# Minibinder variants against a bacterial DUF4276 family protein

The target was a DUF4276 family protein from Bacteria.

Target sequence: MNRSFAVVCFFEDVAHEKFVTALVQRAAQDLGISAQIDVRNASHGSRVWKELMDYLRDLRRGVERLPDVLVIVIDGDCKRSSQVRKEIHEMVQRSGLRLPPEYVICAVPEPHIERWYLEDQRALSTAIPGARSRKLRYKCERDRYKQALSEAIRASGVEPLLGGAEYGAEVAAEIEPDRLDRSFRKFWGDLLNAFRVLSRRP

Starting binder sequence: MSPEERASDELQKAILDVAVHTVIALMEETDKQLRDAYRRGDSSERLNFLTNLRLRLNQALDAISAAFAEVNKREAEAEARS

Structure prediction before any mutation:
Amino acid sequence: MNRSFAVVCFFEDVAHEKFVTALVQRAAQDLGISAQIDVRNASHGSRVWKELMDYLRDLRRGVERLPDVLVIVIDGDCKRSSQVRKEIHEMVQRSGLRLPPEYVICAVPEPHIERWYLEDQRALSTAIPGARSRKLRYKCERDRYKQALSEAIRASGVEPLLGGAEYGAEVAAEIEPDRLDRSFRKFWGDLLNAFRVLSRRP
Amino acid sequence: MSPEERASDELQKAILDVAVHTVIALMEETDKQLRDAYRRGDSSERLNFLTNLRLRLNQALDAISAAFAEVNKREAEAEARS
Repeated sequence: MNRSFAVVCFFEDVAHEKFVTALVQRAAQDLGISAQIDVRNASHGSRVWKELMDYLRDLRRGVERLPDVLVIVIDGDCKRSSQVRKEIHEMVQRSGLRLPPEYVICAVPEPHIERWYLEDQRALSTAIPGARSRKLRYKCERDRYKQALSEAIRASGVEPLLGGAEYGAEVAAEIEPDRLDRSFRKFWGDLLNAFRVLSRRP
Repeated sequence: MSPEERASDELQKAILDVAVHTVIALMEETDKQLRDAYRRGDSSERLNFLTNLRLRLNQALDAISAAFAEVNKREAEAEARS
């Protein structure tokens, strides 16, 4: 391997951090590339957009080093992931950052990251033996998927310490992308494409 | 399971819960200090220290979570025997 690529993940909280970091590592391993992954957190979920803007400004000004790939992780809430991805790309464009758009990868769970934890029951049960989730019809409701994840873990006889975030890497390692929704598959496809293009550059 | 064993397991879980929230608070403060250090142009030595601290706090979080899971496993096994 002649080159190690710098990947920065910008995310909202530990549930996003554990899950998405593991997915980025998995994608790098699947493609046989060396990725050095650095994390940047929002200080609070309600500040994620403001702090993303501040981080982009720091990158533009050279205060922080520009990565090869920037992964931005923000819950979609009640918006479609396509709309949130557009908003993220518009913010990056306005910042004047010299990172090509194909290396700005958006992970936008609809509505919250915990839905991605839950959508592959086989992956969930493999990571947490005995965990069971009920099939939920999509609704944009506060705490719906966070509560469902906690309930699924309690079904195994385990009390969740971080609402399920403590299992994020294990669940992410077992996910079959085709079993997750379009918001996940868009993120995954974009990530793999960026890594493939990078691995071919001289 | 005896009342003494049950009380001990509950105390262990309470301690682990406090420990995890302490580590998360330290990780959040470390992240804030990293952002400030970048903006001030602090030395590479300071930045490396904070980056390593963040890594070690994340490893501690993993270890605490594993300990919590072990206590839950022991409780489940004891309930199955009774």

All structures and binding effects described here were computed rather than measured, and may be mistaken.

## Charged and nonpolar contacts along both binder helices

R39Y, on binder helix 1, gave a far poorer predicted binder than the starting design. R39 had formed a salt bridge with D58 in a target helix, a pairing that neutral tyrosine cannot supply. The mutant could not be placed reliably on the target, so the lost bridge was only an inferred cause.

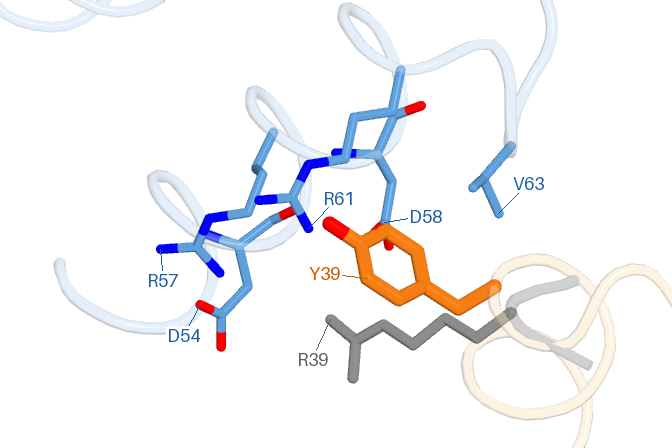
R39Y laid onto the earlier pose near target D54, R57 and D58, with the old side chain gray, the new one orange and target residues blue. The close-ups each come from a single predicted structure, whose polar contacts are dashed; only those that persist from model to model count as bonds in the text.

On helix 2, D62Q made a much poorer predicted binder, and the starting design remained the incumbent. D62 had formed a salt bridge with target K18. Glutamine is polar but longer and uncharged, and the lack of a dependable docked structure suggested that this site needed the short acidic side chain.

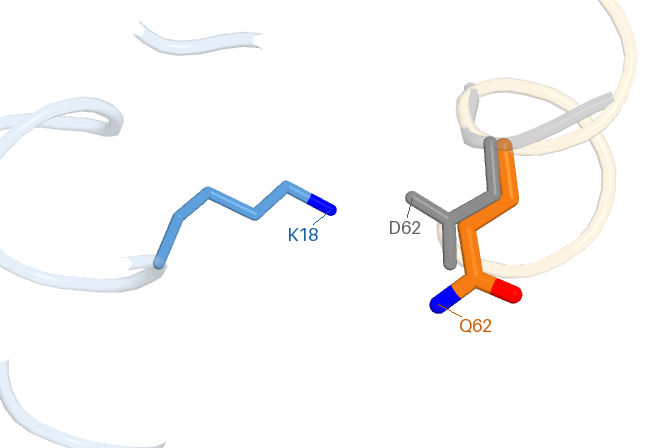
D62Q laid onto the earlier pose, beside target K18.

The helix 1 mutant Y38R was a better predicted binder and became the incumbent. Tyrosine had rested against E64 in a target loop. Arginine kept that contact, added a salt bridge to E64 and also lay against target R40. The new charge pair apparently outweighed any repulsion between the neighbouring arginines.

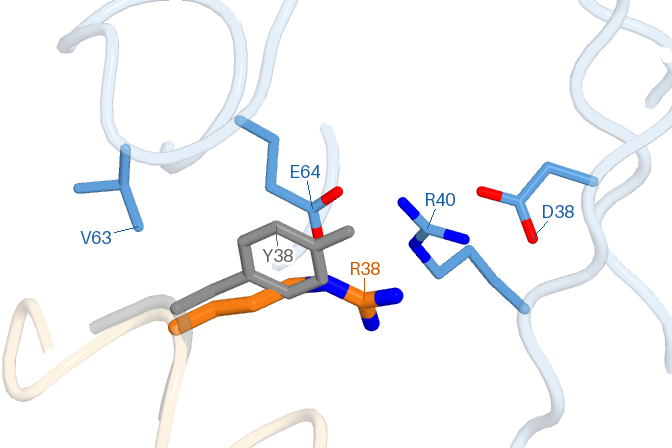
Y38R with target D38, R40, V63 and E64.

L61G, on helix 2, yielded a far poorer predicted binder. Leucine had only grazed target V14, K18 and L162, and glycine made no consistent contact. The binder shifted on the target, and its R39 stopped packing against target D58. Glycine leaves a gap and tends to destabilize helices, so the mutation may have undermined the binder's shape.

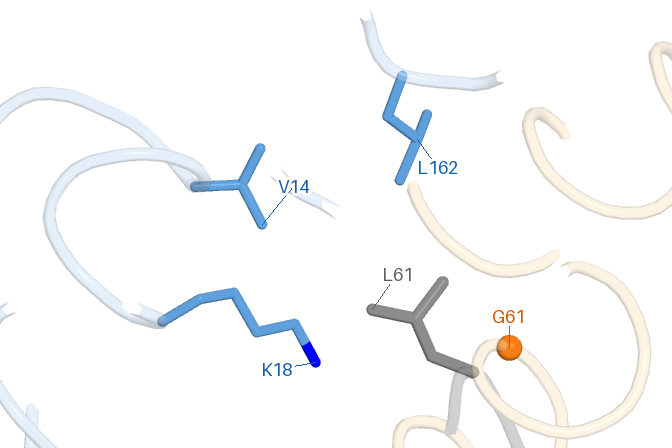
L61G with target V14, K18 and L162.

With D17R on helix 1, the design became a better predicted binder, and the mutation was carried forward. Aspartate had contacted L161 in a target loop. Arginine lay along both E159 and L161 and hydrogen-bonded to the backbone of target P160. Elsewhere, binder M27 met target V14, while binder R38 no longer packed against target R40. The gain could have come from the new contacts or simply from removing a negative charge near E159.

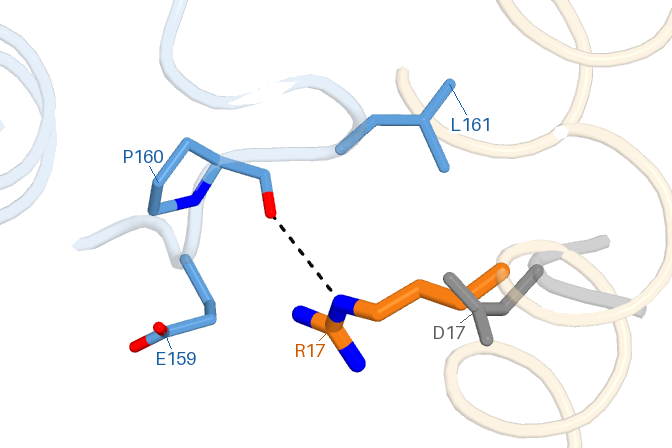
D17R with target E159, P160 and L161.

## The polar face of helix 1 and the middle of helix 2

R38N produced a poorer predicted binder than the incumbent, which now carried Y38R and D17R. Asparagine still touched target E64, but a hydrogen bond replaced the salt bridge. Binder D31 gained packing with target N41, and binder M27 lost target V14. Since arginine had also outperformed tyrosine, its charge seemed to be the useful feature here.

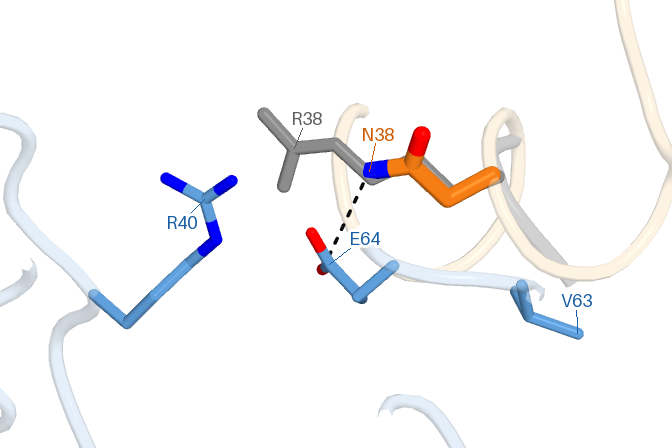
R38N with target R40, V63 and E64.

E28K, on helix 1, was neither a better nor a poorer predicted binder and was not retained. Glutamate had brushed target V14 and N41, whereas lysine brushed target S43, and binder M27 lost its contact with V14. Such marginal contacts probably explained why a charge reversal was tolerated.

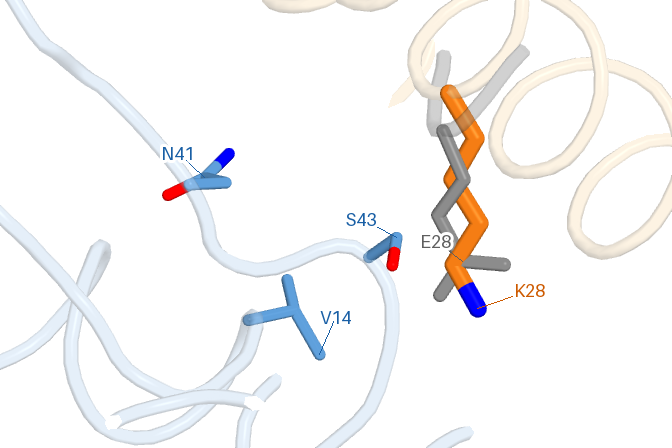
E28K with target V14, N41 and S43.

The L61Y mutant was about as good a predicted binder as the incumbent, so leucine stayed. Tyrosine turned glancing contacts with target K18 and L162 into firmer packing, without evident benefit. Taken with the glycine mutant, this suggested that the position needed a substantial side chain but gained little from bulk beyond that of leucine.

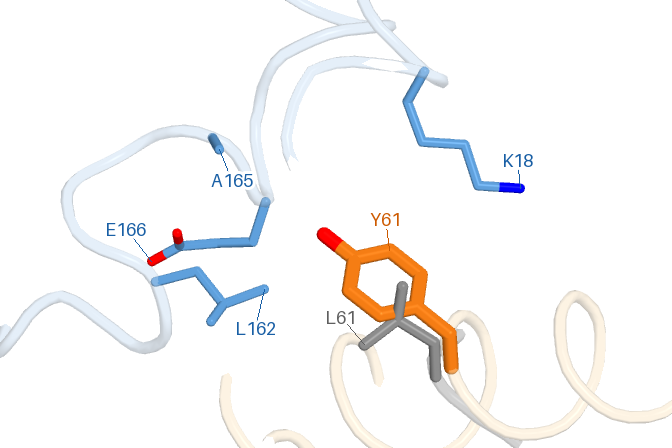
L61Y with target K18, L162, A165 and E166.

R39K resulted in a poorer predicted binder. Lysine preserved the positive charge and the packing against target D58, but the salt bridge disappeared. As tyrosine had also fared poorly, the pairing probably depended on the reach and hydrogen-bonding geometry of arginine's guanidinium group as well as on its charge.

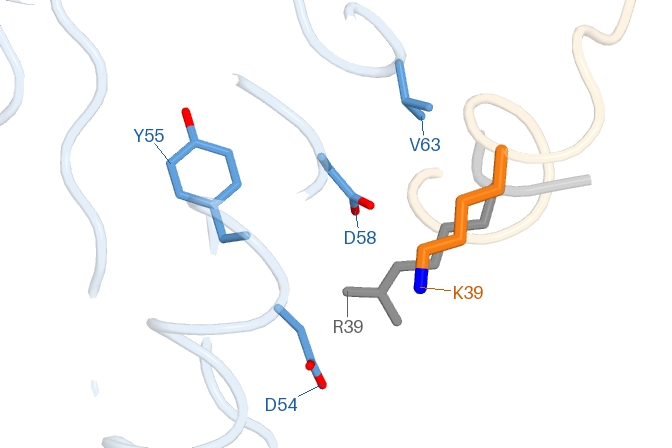
R39K with target D54, Y55, D58 and V63.

S65V, on helix 2, gave a comparable predicted binder and left the incumbent in place. Serine had scarcely reached target L161 and E166, while valine settled against E166. Binder R17 gained a hydrogen bond to the target E159 backbone, and binder I24 and D31 gained packing with target V14 and N41, respectively, as binder M27 lost V14. These rearrangements brought no clear net benefit.

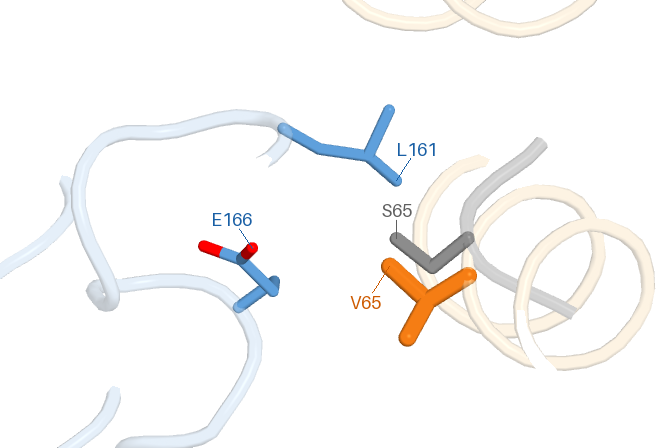
S65V with target L161 and E166.

At the same position, S65Y made a better predicted binder and joined Y38R and D17R in the incumbent. Tyrosine packed against target K18, L161 and E166, spanning a target helix and the nearby loop. Binder L61 also closed on K18, and binder R35 gained a salt bridge with target E51, although binder V20 lost target L162. The ring plausibly filled space that serine and valine were too small to occupy.

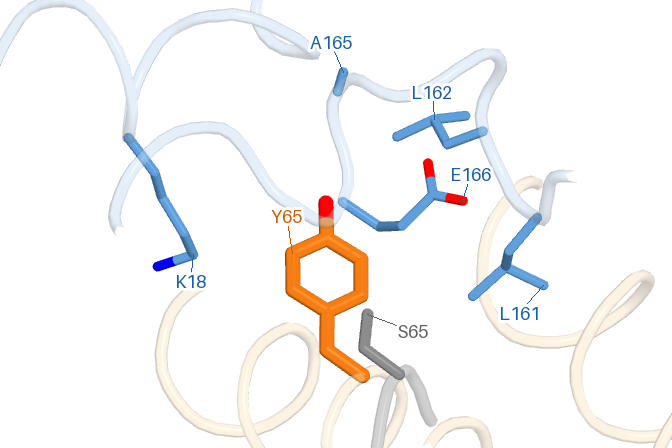
S65Y with target K18, L161, L162, A165 and E166.

R54E, on helix 2, was a far poorer predicted binder. R54 had formed a salt bridge with E17 in a target helix. No trustworthy placement emerged for the mutant, but in the incumbent's arrangement glutamate would have faced another acid, presumably turning attraction into repulsion.

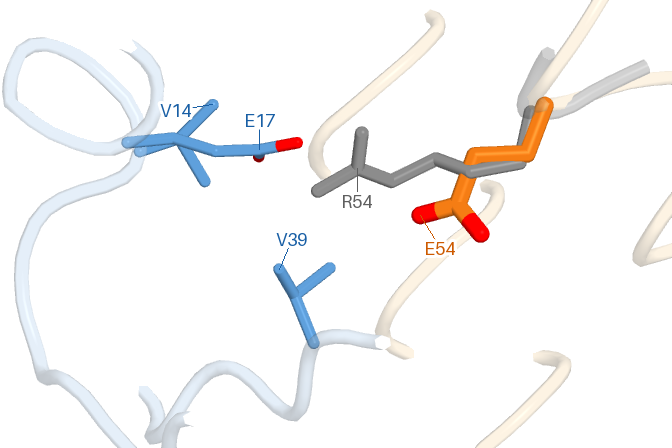
R54E laid onto the earlier pose, near target V14, E17 and V39.

## Contacts with the target loop from V158 to E166

Y65N led to a poorer predicted binder, and tyrosine was kept. Asparagine retained contact with target E166 but lost K18 and L161. The salt bridge between binder R35 and target E51 also vanished, while binder V20 regained target L162. As with valine, touching E166 alone appeared insufficient to reproduce the benefit of the aromatic ring.

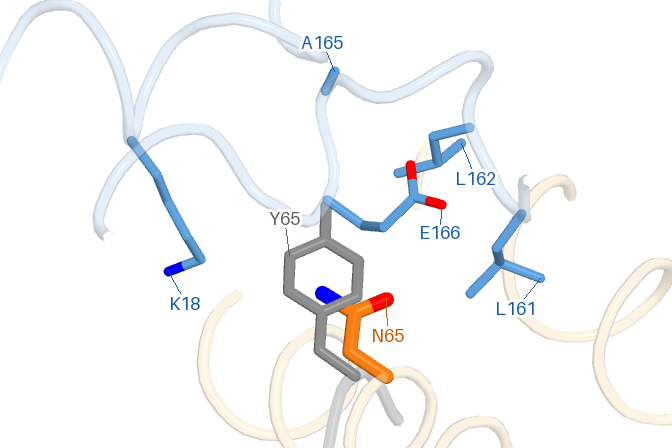
Y65N with target K18, L161, L162, A165 and E166.

The helix 1 mutation I24W gave a much poorer predicted binder. Isoleucine had sat against target L162, whereas the mutant could not be docked with any certainty. Both side chains are hydrophobic, so the likeliest explanation was that the large indole ring did not fit the available space.

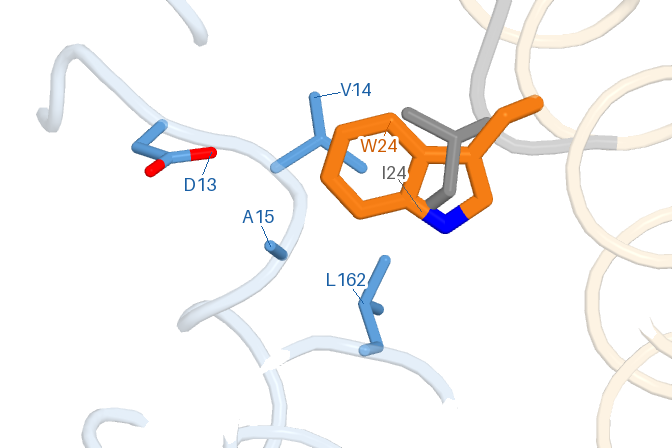
I24W laid onto the earlier pose, near target D13, V14, A15 and L162.

N72W, on helix 2, produced a far poorer predicted binder. Asparagine had lain against target V158, and the position of the mutant on the target was uncertain. Tryptophan may have crowded the loop or disturbed the binder's helix, but the contacts did not establish a cause.

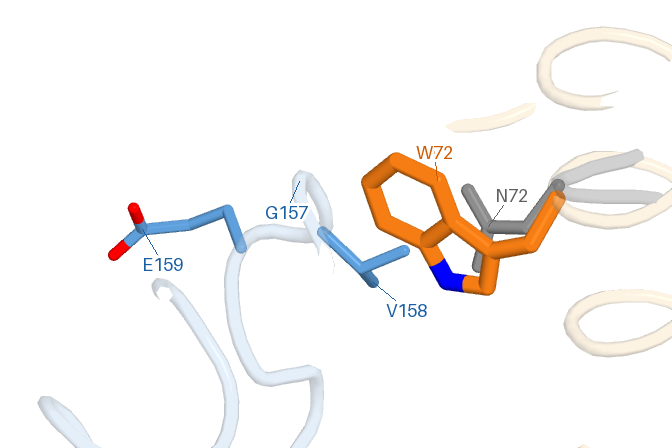
N72W laid onto the earlier pose, near target G157, V158 and E159.

With V20I on helix 1, the design was a poorer predicted binder. Valine had contacted target L161, and isoleucine reached both L161 and L162, so lost contacts could not account for the result. The extra carbon may have made the fit less comfortable.

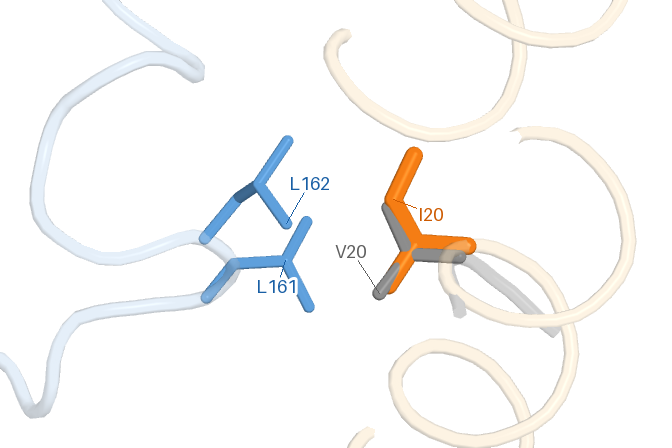
V20I with target L161 and L162.

R17Y was roughly the incumbent's equal as a predicted binder, and arginine was retained. Tyrosine only skimmed target L161, giving up the packing with target E159 and the hydrogen bond to target P160. Binder V20 and H21 gained contact with target L162, while binder R35 lost its bridge to target E51. These changes may have offset one another, or the earlier benefit of D17R may have come mainly from removing aspartate.

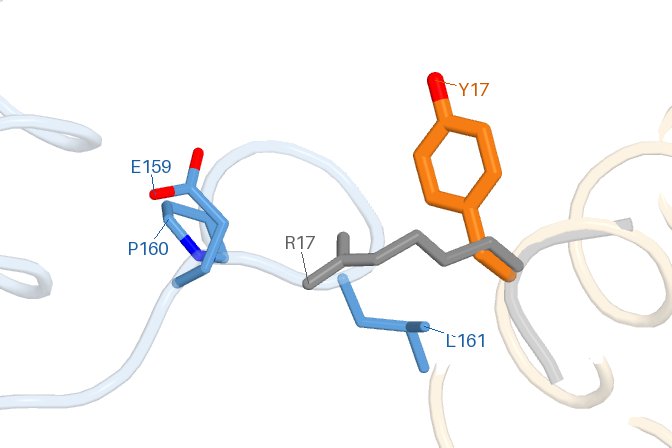
R17Y with target E159, P160 and L161.

## The interface as a whole

The best-ranked design combined D17R, Y38R and S65Y. It was a far better predicted binder than the starting design, and its interface was modelled with confidence.

Final binder sequence: MSPEERASDELQKAILRVAVHTVIALMEETDKQLRDARRRGDSSERLNFLTNLRLRLNQALDAIYAAFAEVNKREAEAEARS

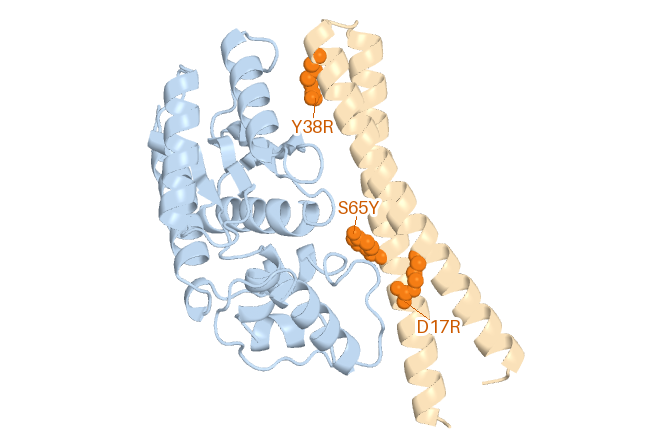
The whole final complex, with the target pale blue, the binder pale orange and the side chains changed by D17R, Y38R and S65Y as orange spheres.

The predictions favored matched charges at specific sites: binder R39 against target D58, R54 against target E17, D62 against target K18 and R38 against target E64. Every alternative tried at these positions was poorer, including lysine at 39. Binder position 28, by contrast, tolerated a charge reversal. Binder R35 and N58 made further polar contacts but were never varied.

Along the target loop around L161 and L162, the predictions favored side chains sized to each site. Binder position 65 did best with tyrosine, large enough to reach target K18, L161 and E166, while positions 20 and 24 did best with compact hydrophobic residues, valine and isoleucine respectively. Position 61 accepted leucine or tyrosine, and position 17 accepted arginine or tyrosine.

On the binder, the predictions argued against aspartate at 17, glycine at 61, tryptophan at 24 or 72, and even the small enlargement to isoleucine at 20. Added contact alone did not reliably make a better predicted binder.